User: The target is a carboxypeptidase regulatory-like domain-containing protein from Burkholderiales: MKTRLVHGIQAAALGAALAAIVPAQAASLPQVRHSGAIEYLSGGIGHDEAAAIEAASAHWPVTMEFAVRDGKRADFAADVRVEVRDAKGRVALDTRSSGPFLLARLQPGSYSVRATLSDHTLQQALHVSSGKPSRVVFVWPAGTDERSG

The starting design is a 71-residue minibinder: EAARYLGRITPDGTLEFNGPDRPPERLTVTADVAALLDAPVVDFEVDGHRYRLERLREPENVRIWRIVRLA

Backbone model:
Amino acid sequence: MKTRLVHGIQAAALGAALAAIVPAQAASLPQVRHSGAIEYLSGGIGHDEAAAIEAASAHWPVTMEFAVRDGKRADFAADVRVEVRDAKGRVALDTRSSGPFLLARLQPGSYSVRATLSDHTLQQALHVSSGKPSRVVFVWPAGTDERSG
Amino acid sequence: EAARYLGRITPDGTLEFNGPDRPPERLTVTADVAALLDAPVVDFEVDGHRYRLERLREPENVRIWRIVRLA
């Protein structure tokens, strides 16, 4: 007697063992932080962290880069106060960079960004569009971040 | 010419530092050097090179230095 019993609706308890292999670039990414509803991260000190941020930037709406002029080249800057205001003048983000890069998940819209290194503030407009990463670069004059003695 | 970098200490005790258009550098931090890194500015020599480290503000408890390789 050949009877195959194939009826069985199993409530499959989805105990998916998520074998998460974390890529080296993802493991080097700085921790995501929050300012209200806004996600951001900052860093880029060390080769692996900088490479991880560069890779991630293609998937973030906003990349900010901070530098100080050094002759014909630039040096990385950090500890930059970043204040982002929306079109109504409300503060969307107010933080300090932990390295030469800051990624922010801003909603689409028009913004004003003020970046302060030491006591020197630069300001730029920033426009965010859906699905289109934006990059803004702040470059201070040589010597802006040097100690006075 | 002096080379300028930003640096941080990784959990394994390595001082990593980089800059645009400069090869990344890594130094193992000994206990003697680690004791000196609490100062706002410190000079030290390792492997025949002199370094000046200036501790920057530590946003979110991430310790960051500006590093100048003097020689």

Which part of the target is the site?

Model: It includes a loop from Gly44 to Gly46, the adjoining helix, Glu65, the stretch from Asp70 to Asp79, Arg96 to Ser98, Pro100, and a loop from Asp145 to Arg147. The starting design has no reliable placement on the target. Every structure and outcome here is computed, and none is measured.

User: In the first trial, do the binder replacements aspartate 21 to alanine and glutamate 54 to lysine leave predicted affinity intact?

Model: Yes, predicted affinity is about the same. Removing a loop acid and reversing a strand charge makes the binder more positive, but its placement stays uncertain. The start remains the best design so far.

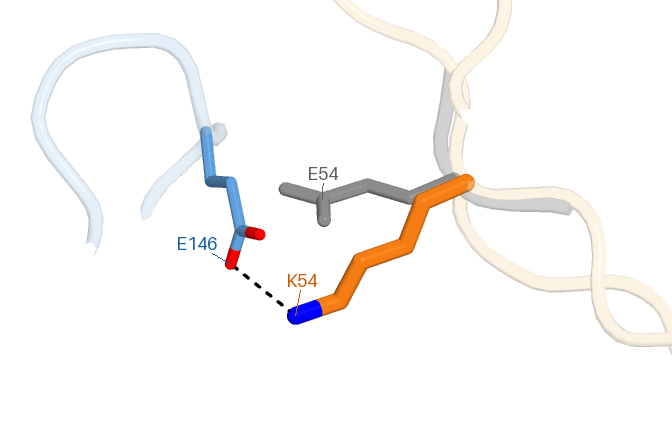
Glutamate 54 to lysine near target Glu146, with the old side chain gray, the new one orange and target residues blue. Here and below, any dashes link polar atoms that lie close in one sampled model; the text follows the consensus of the predictions, so the two can differ.

User: Is the variant with asparagine 18 to aspartate and glutamate 60 to serine expected to bind less well?

Model: Yes, weaker binding is predicted. A strand gains a negative charge and a loop loses one, but there are no dependable contacts to explain the drop.

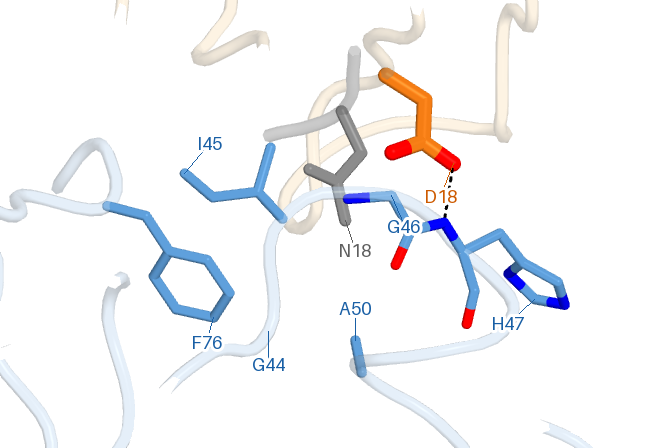
Asparagine 18 to aspartate, with target Gly44, Ile45, Gly46 and His47.

User: Suppose the binder has arginine 8 to asparagine and arginine 66 to asparagine. Is it predicted to be a poorer binder?

Model: Yes, a poorer one in the prediction. Two strands lose long, positive side chains. That might matter against a site with several acids, though no interface is resolved.

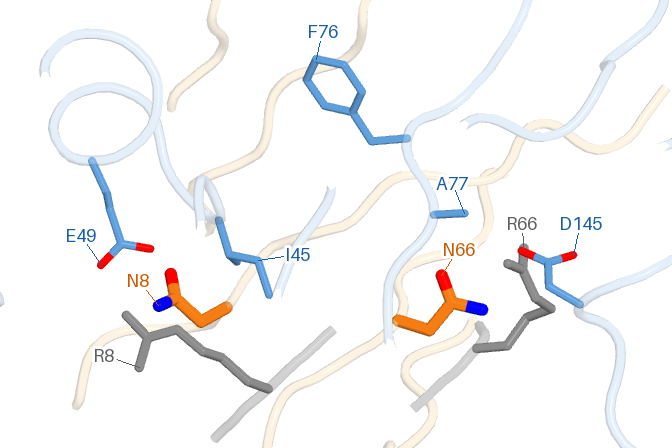
Arginine 8 to asparagine and arginine 66 to asparagine, with target Ile45, Glu49 and Asp145.

User: Would glycine 19 to phenylalanine with glutamate 60 to arginine be preferred over the best design so far?

Model: No, the start is predicted to bind better. A bulky ring replaces a flexible loop glycine and another loop reverses a charge; either could be responsible.

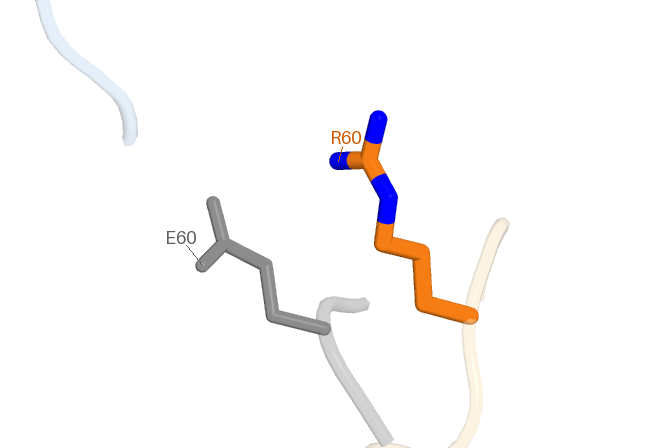
Glutamate 60 to arginine, with no target residue close enough to draw.

User: Do asparagine 18 to aspartate and arginine 66 to leucine give better predicted affinity?

Model: No, poorer predicted affinity. Both strand replacements make the binder more negative. Asp18 has now appeared in two variants that fare worse, though never alone.

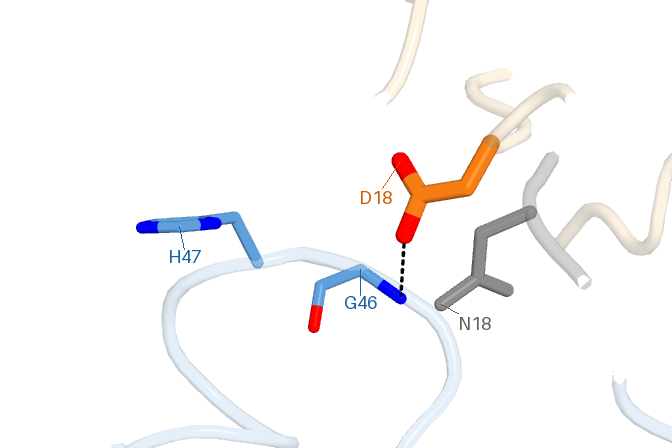
Asparagine 18 to aspartate, with target Gly46 and His47.

User: How would modelled binding shift with arginine 4 to glutamine and valine 41 to alanine?

Model: Predicted binding would probably not shift. One strand loses a charge and another some hydrophobic bulk, while the binder's position remains unsettled.

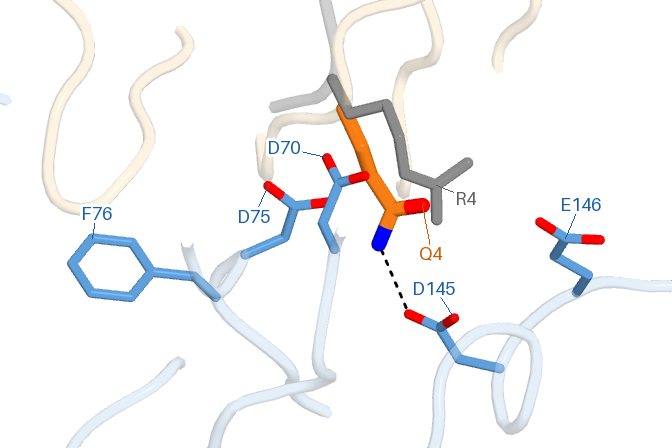
Arginine 4 to glutamine, with target Asp70, Asp75 and Glu146.

User: Do leucine 6 to threonine and proline 20 to arginine leave predicted affinity intact?

Model: Yes, computed affinity holds about level. The first strand becomes more polar and a loop trades rigidity for a positive charge, without yielding a trustworthy complex. The start is kept.

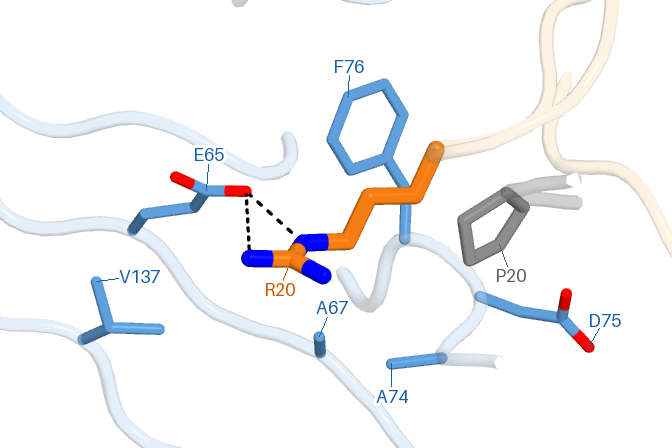
Proline 20 to arginine, with target Glu65, Ala74, Asp75 and Phe76.

User: Would one anticipate a drop in predicted binding from arginine 4 to tyrosine and arginine 8 to methionine?

Model: Yes, binding is predicted to be weaker. The first strand loses both its positive charges, but no reliable contacts show which loss matters.

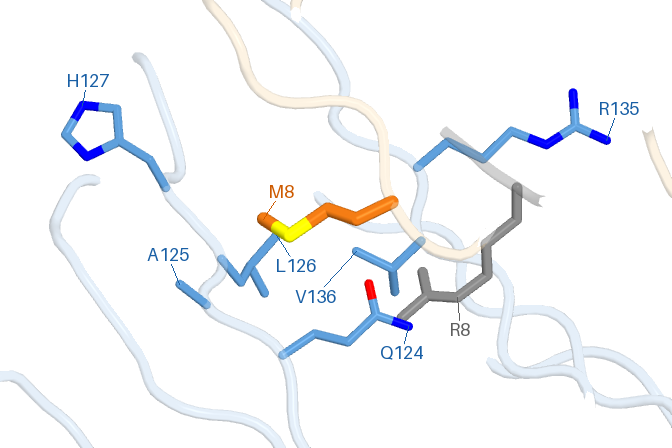
Arginine 8 to methionine, with target Gln124 to His127, Arg135 and Val136.

User: Suppose asparagine 18 to glutamate and proline 20 to glutamate are present. Is the binder expected to become poorer?

Model: Yes, the model makes it poorer. Every variant with an acid at 18 has fared worse, which may reflect repulsion from the target's acids, although the placement is too uncertain to tell.

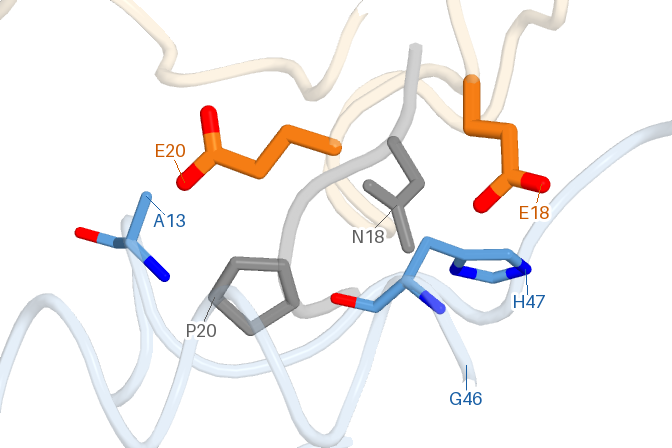
Asparagine 18 to glutamate and proline 20 to glutamate, with target Ala13, Gly46 and His47.

User: Would glutamate 54 to arginine with arginine 66 to tyrosine be preferred?

Model: No, neither this variant nor the start is predicted to bind better. A positive charge leaves one strand and appears on the preceding one, with no settled interface resulting.

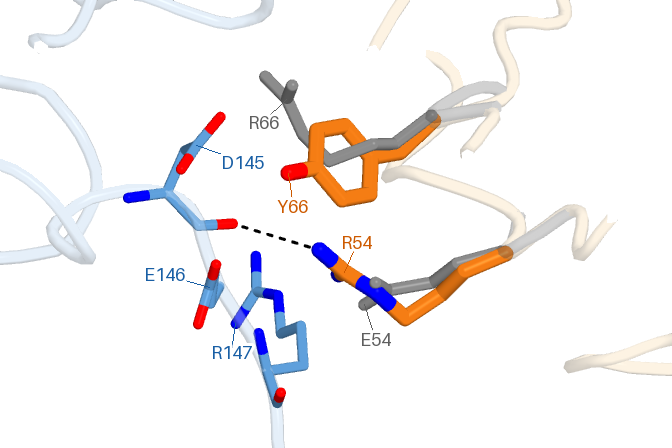
Glutamate 54 to arginine and arginine 66 to tyrosine, with target Asp145, Glu146 and Arg147.

User: Do glycine 7 to aspartate and arginine 66 to lysine improve computed affinity?

Model: No, predicted affinity is poorer. Lysine preserves the charge at 66, while aspartate adds bulk and negative charge to the first strand. The cause is unresolved.

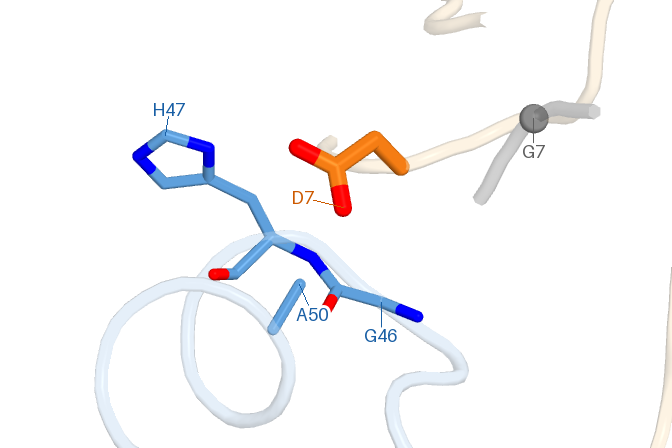
Glycine 7 to aspartate, with target Gly46, His47 and Ala50.

User: How would predicted binding shift with leucine 6 to phenylalanine and arginine 57 to alanine?

Model: Modelled binding would likely weaken. A strand takes a larger, stiffer hydrophobic group and a loop loses a positive charge, again without firm contacts to interpret.

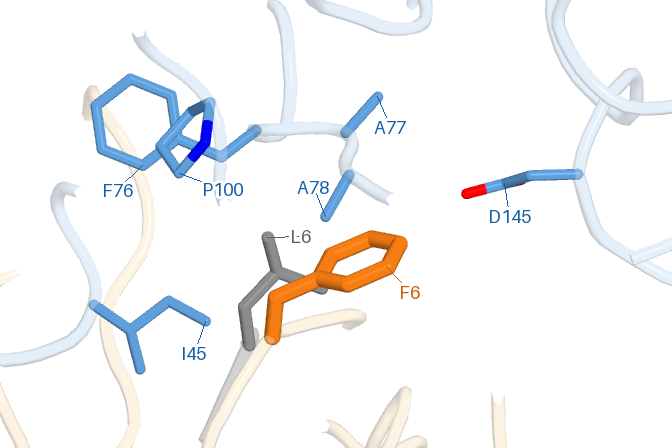
Leucine 6 to phenylalanine, with target Ile45, Phe76, Ala77, Ala78 and Pro100.

User: Do proline 24 to aspartate and glutamate 60 to phenylalanine leave modelled affinity intact?

Model: Yes, it is expected to stay about the same. One loop gains an acid and another swaps an acid for a ring, and the binder still finds no definite position.

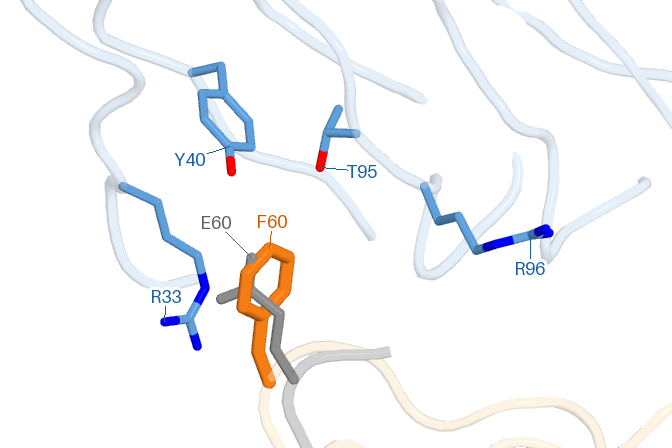
Glutamate 60 to phenylalanine, with target Arg33, Tyr40 and Arg96.

User: Is the variant with glycine 19 to tryptophan and proline 59 to glutamine expected to bind less well?

Model: Yes, weaker binding is predicted. Both variants with a large ring at 19 have done worse, so this loop may need glycine's flexibility, but each carries a second replacement. The start is still the best design so far.

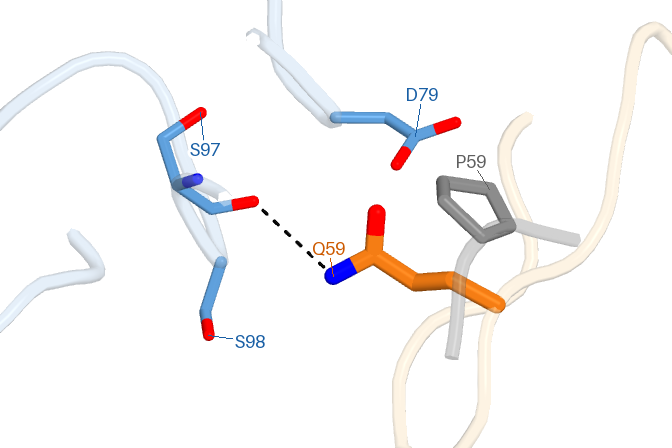
Proline 59 to glutamine, with target Asp79, Ser97 and Ser98.

User: Suppose the binder has proline 20 to arginine and proline 59 to isoleucine. Is it predicted to be poorer?

Model: No, it is predicted to be a far better binder, and it becomes the best design so far. A well-defined complex now appears. The binder's Arg20 forms a salt bridge with target Glu65, makes a backbone hydrogen bond with Arg73, and lies against Ala74, Asp75 and Phe76. Arginine suits such a spot because its long stem can cover surface while its tip reaches an acid. In another loop, the binder's Ile59 rests on target Asp79, Arg96, Ser97 and Ser98.

Arg20 brought no gain alongside Thr6, so it may need Ile59, or Leu6, or both. Neither replacement can take the credit alone.

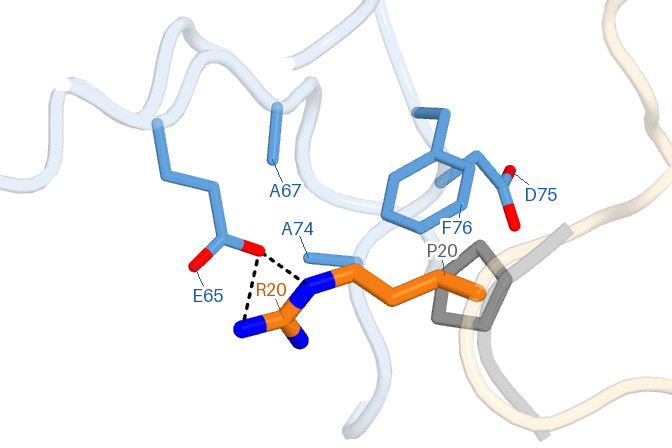
Proline 20 to arginine, with target Glu65, Ala67, Ala74, Asp75 and Phe76.

User: Would arginine 20 to asparagine with arginine 66 to glutamate be preferred over the best design so far?

Model: No, the best design so far is predicted to bind far better, and the variant has no dependable placement. Asparagine is shorter than Arg20 and lacks the charge to pair with target Glu65. The binder's Arg66 rests against target Asp145, forming a salt bridge and a hydrogen bond to its backbone; glutamate would likely repel that acid. Either loss could explain the drop.

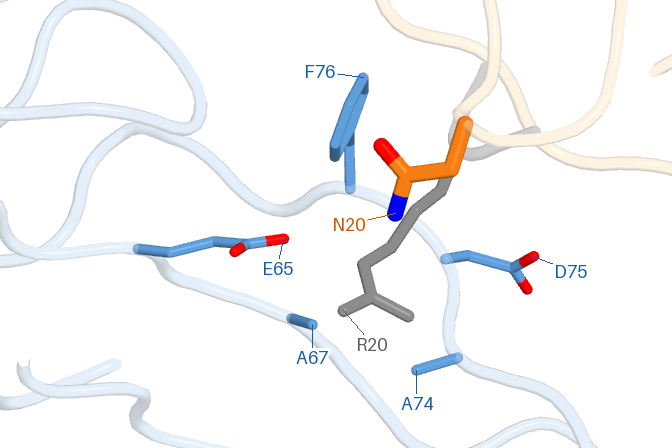
Arginine 20 to asparagine, overlaid on the earlier complex with target Glu65, Ala74, Asp75 and Phe76.

User: Do arginine 20 to proline and glutamate 54 to alanine give better computed affinity?

Model: No, far poorer predicted affinity. Pro20 still touches target Ala74, Asp75 and Phe76, but the Glu65 salt bridge and Arg73 hydrogen bond are gone. Ala54 loses the contact Glu54 makes with target Arg147.

The binder also shifts: its Asn18 meets target Phe76, but Leu6 leaves Pro100 and Arg66 loses its hydrogen bond to Asp145. This suggests Arg20's polar contacts help hold the binder in register, though Ala54 may contribute.

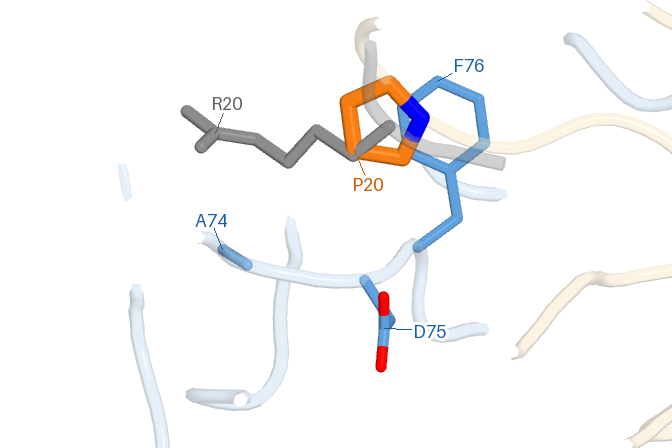
Arginine 20 to proline, with target Ala74, Asp75 and Phe76.

User: How would modelled binding shift with glutamate 16 to asparagine and phenylalanine 17 to isoleucine?

Model: It is predicted to strengthen, and this becomes the best design so far, retaining Arg20 and Ile59. The binder's Glu16 lies against target Gly46 and hydrogen-bonds to the His47 backbone, whereas Asn16 only grazes Ile45 and Gly46. Position 17 has no lasting target contact with either side chain. Elsewhere, the binder's Arg8 gains contact with target Glu49.

The replaced residues' own contacts do not explain the gain. Removing an acid near this acidic surface may help, or isoleucine may suit the strand better.

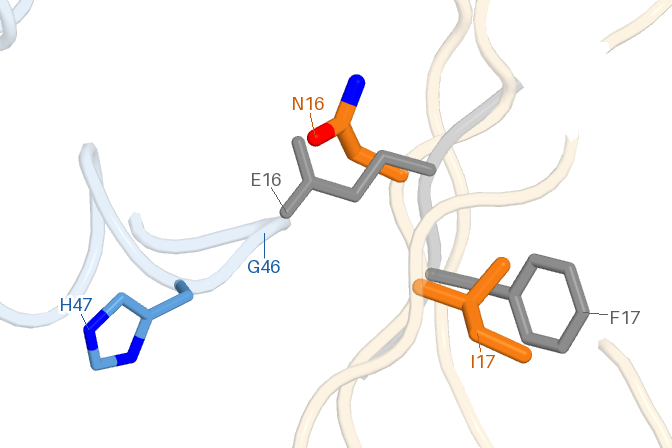
Glutamate 16 to asparagine and phenylalanine 17 to isoleucine, with target Gly46 and His47.

User: Do isoleucine 64 to methionine and arginine 66 to histidine leave predicted affinity intact?

Model: No, predicted affinity drops sharply and the placement becomes unreliable. The binder's Ile64 sits against target Ile45, and the more flexible methionine may fit less snugly. Histidine is shorter than arginine and mostly neutral, so it probably cannot reproduce Arg66's salt bridge with target Asp145. The two effects cannot be separated, and neither replacement is kept.

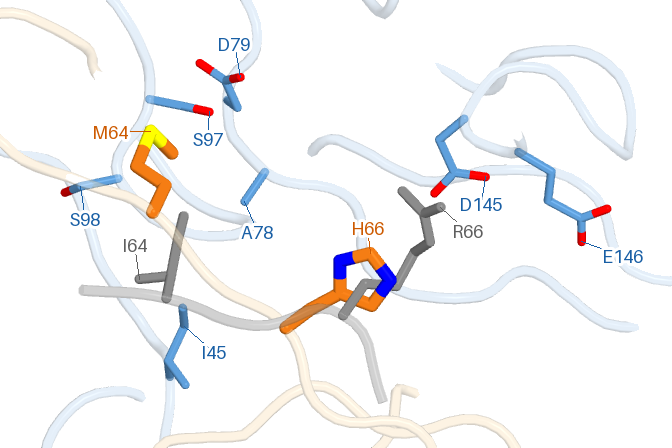
Isoleucine 64 to methionine and arginine 66 to histidine, overlaid on the earlier complex with target Ile45 and Asp145.

User: Which design is best overall?

Model: The one carrying Asn16, Ile17, Arg20 and Ile59, which has a confidently modelled interface and is predicted to bind far better than the start: EAARYLGRITPDGTLNINGRDRPPERLTVTADVAALLDAPVVDFEVDGHRYRLERLREIENVRIWRIVRLA

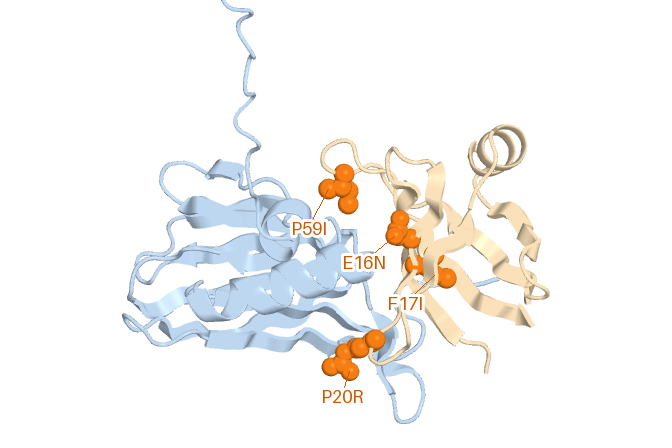
The final complex, with the target pale blue, the binder pale orange and side chains that differ from the start as orange spheres.

User: What does this target want from a binder?

Model: The predictions favor long, positive side chains facing its acids. The binder's Arg20 pairs with target Glu65, Arg66 with Asp145, Arg8 with Glu49, and Arg4 with Asp70, Asp75 and Glu146. Arg57 pairs with Asp79, though it sits near the like charge of target Arg96, as the binder's Arg22 does near Arg73. The charges are reversed where the binder's Glu60 meets target Arg33.

They also favor branched hydrophobic side chains: the binder's Leu6 against target Ile45, Phe76, Ala77, Ala78 and Pro100, Ile64 against Ile45, and Ile59 against Asp79 and Arg96 to Ser98. The binder's neutral Asn18 hydrogen-bonds to the backbone of target Gly44 and Gly46.

They weigh against acids at binder position 18, large rings at 19, and giving up Arg20 or Arg66 once the interface has formed. Since every trial pairs two replacements, advice on any single position remains an inference.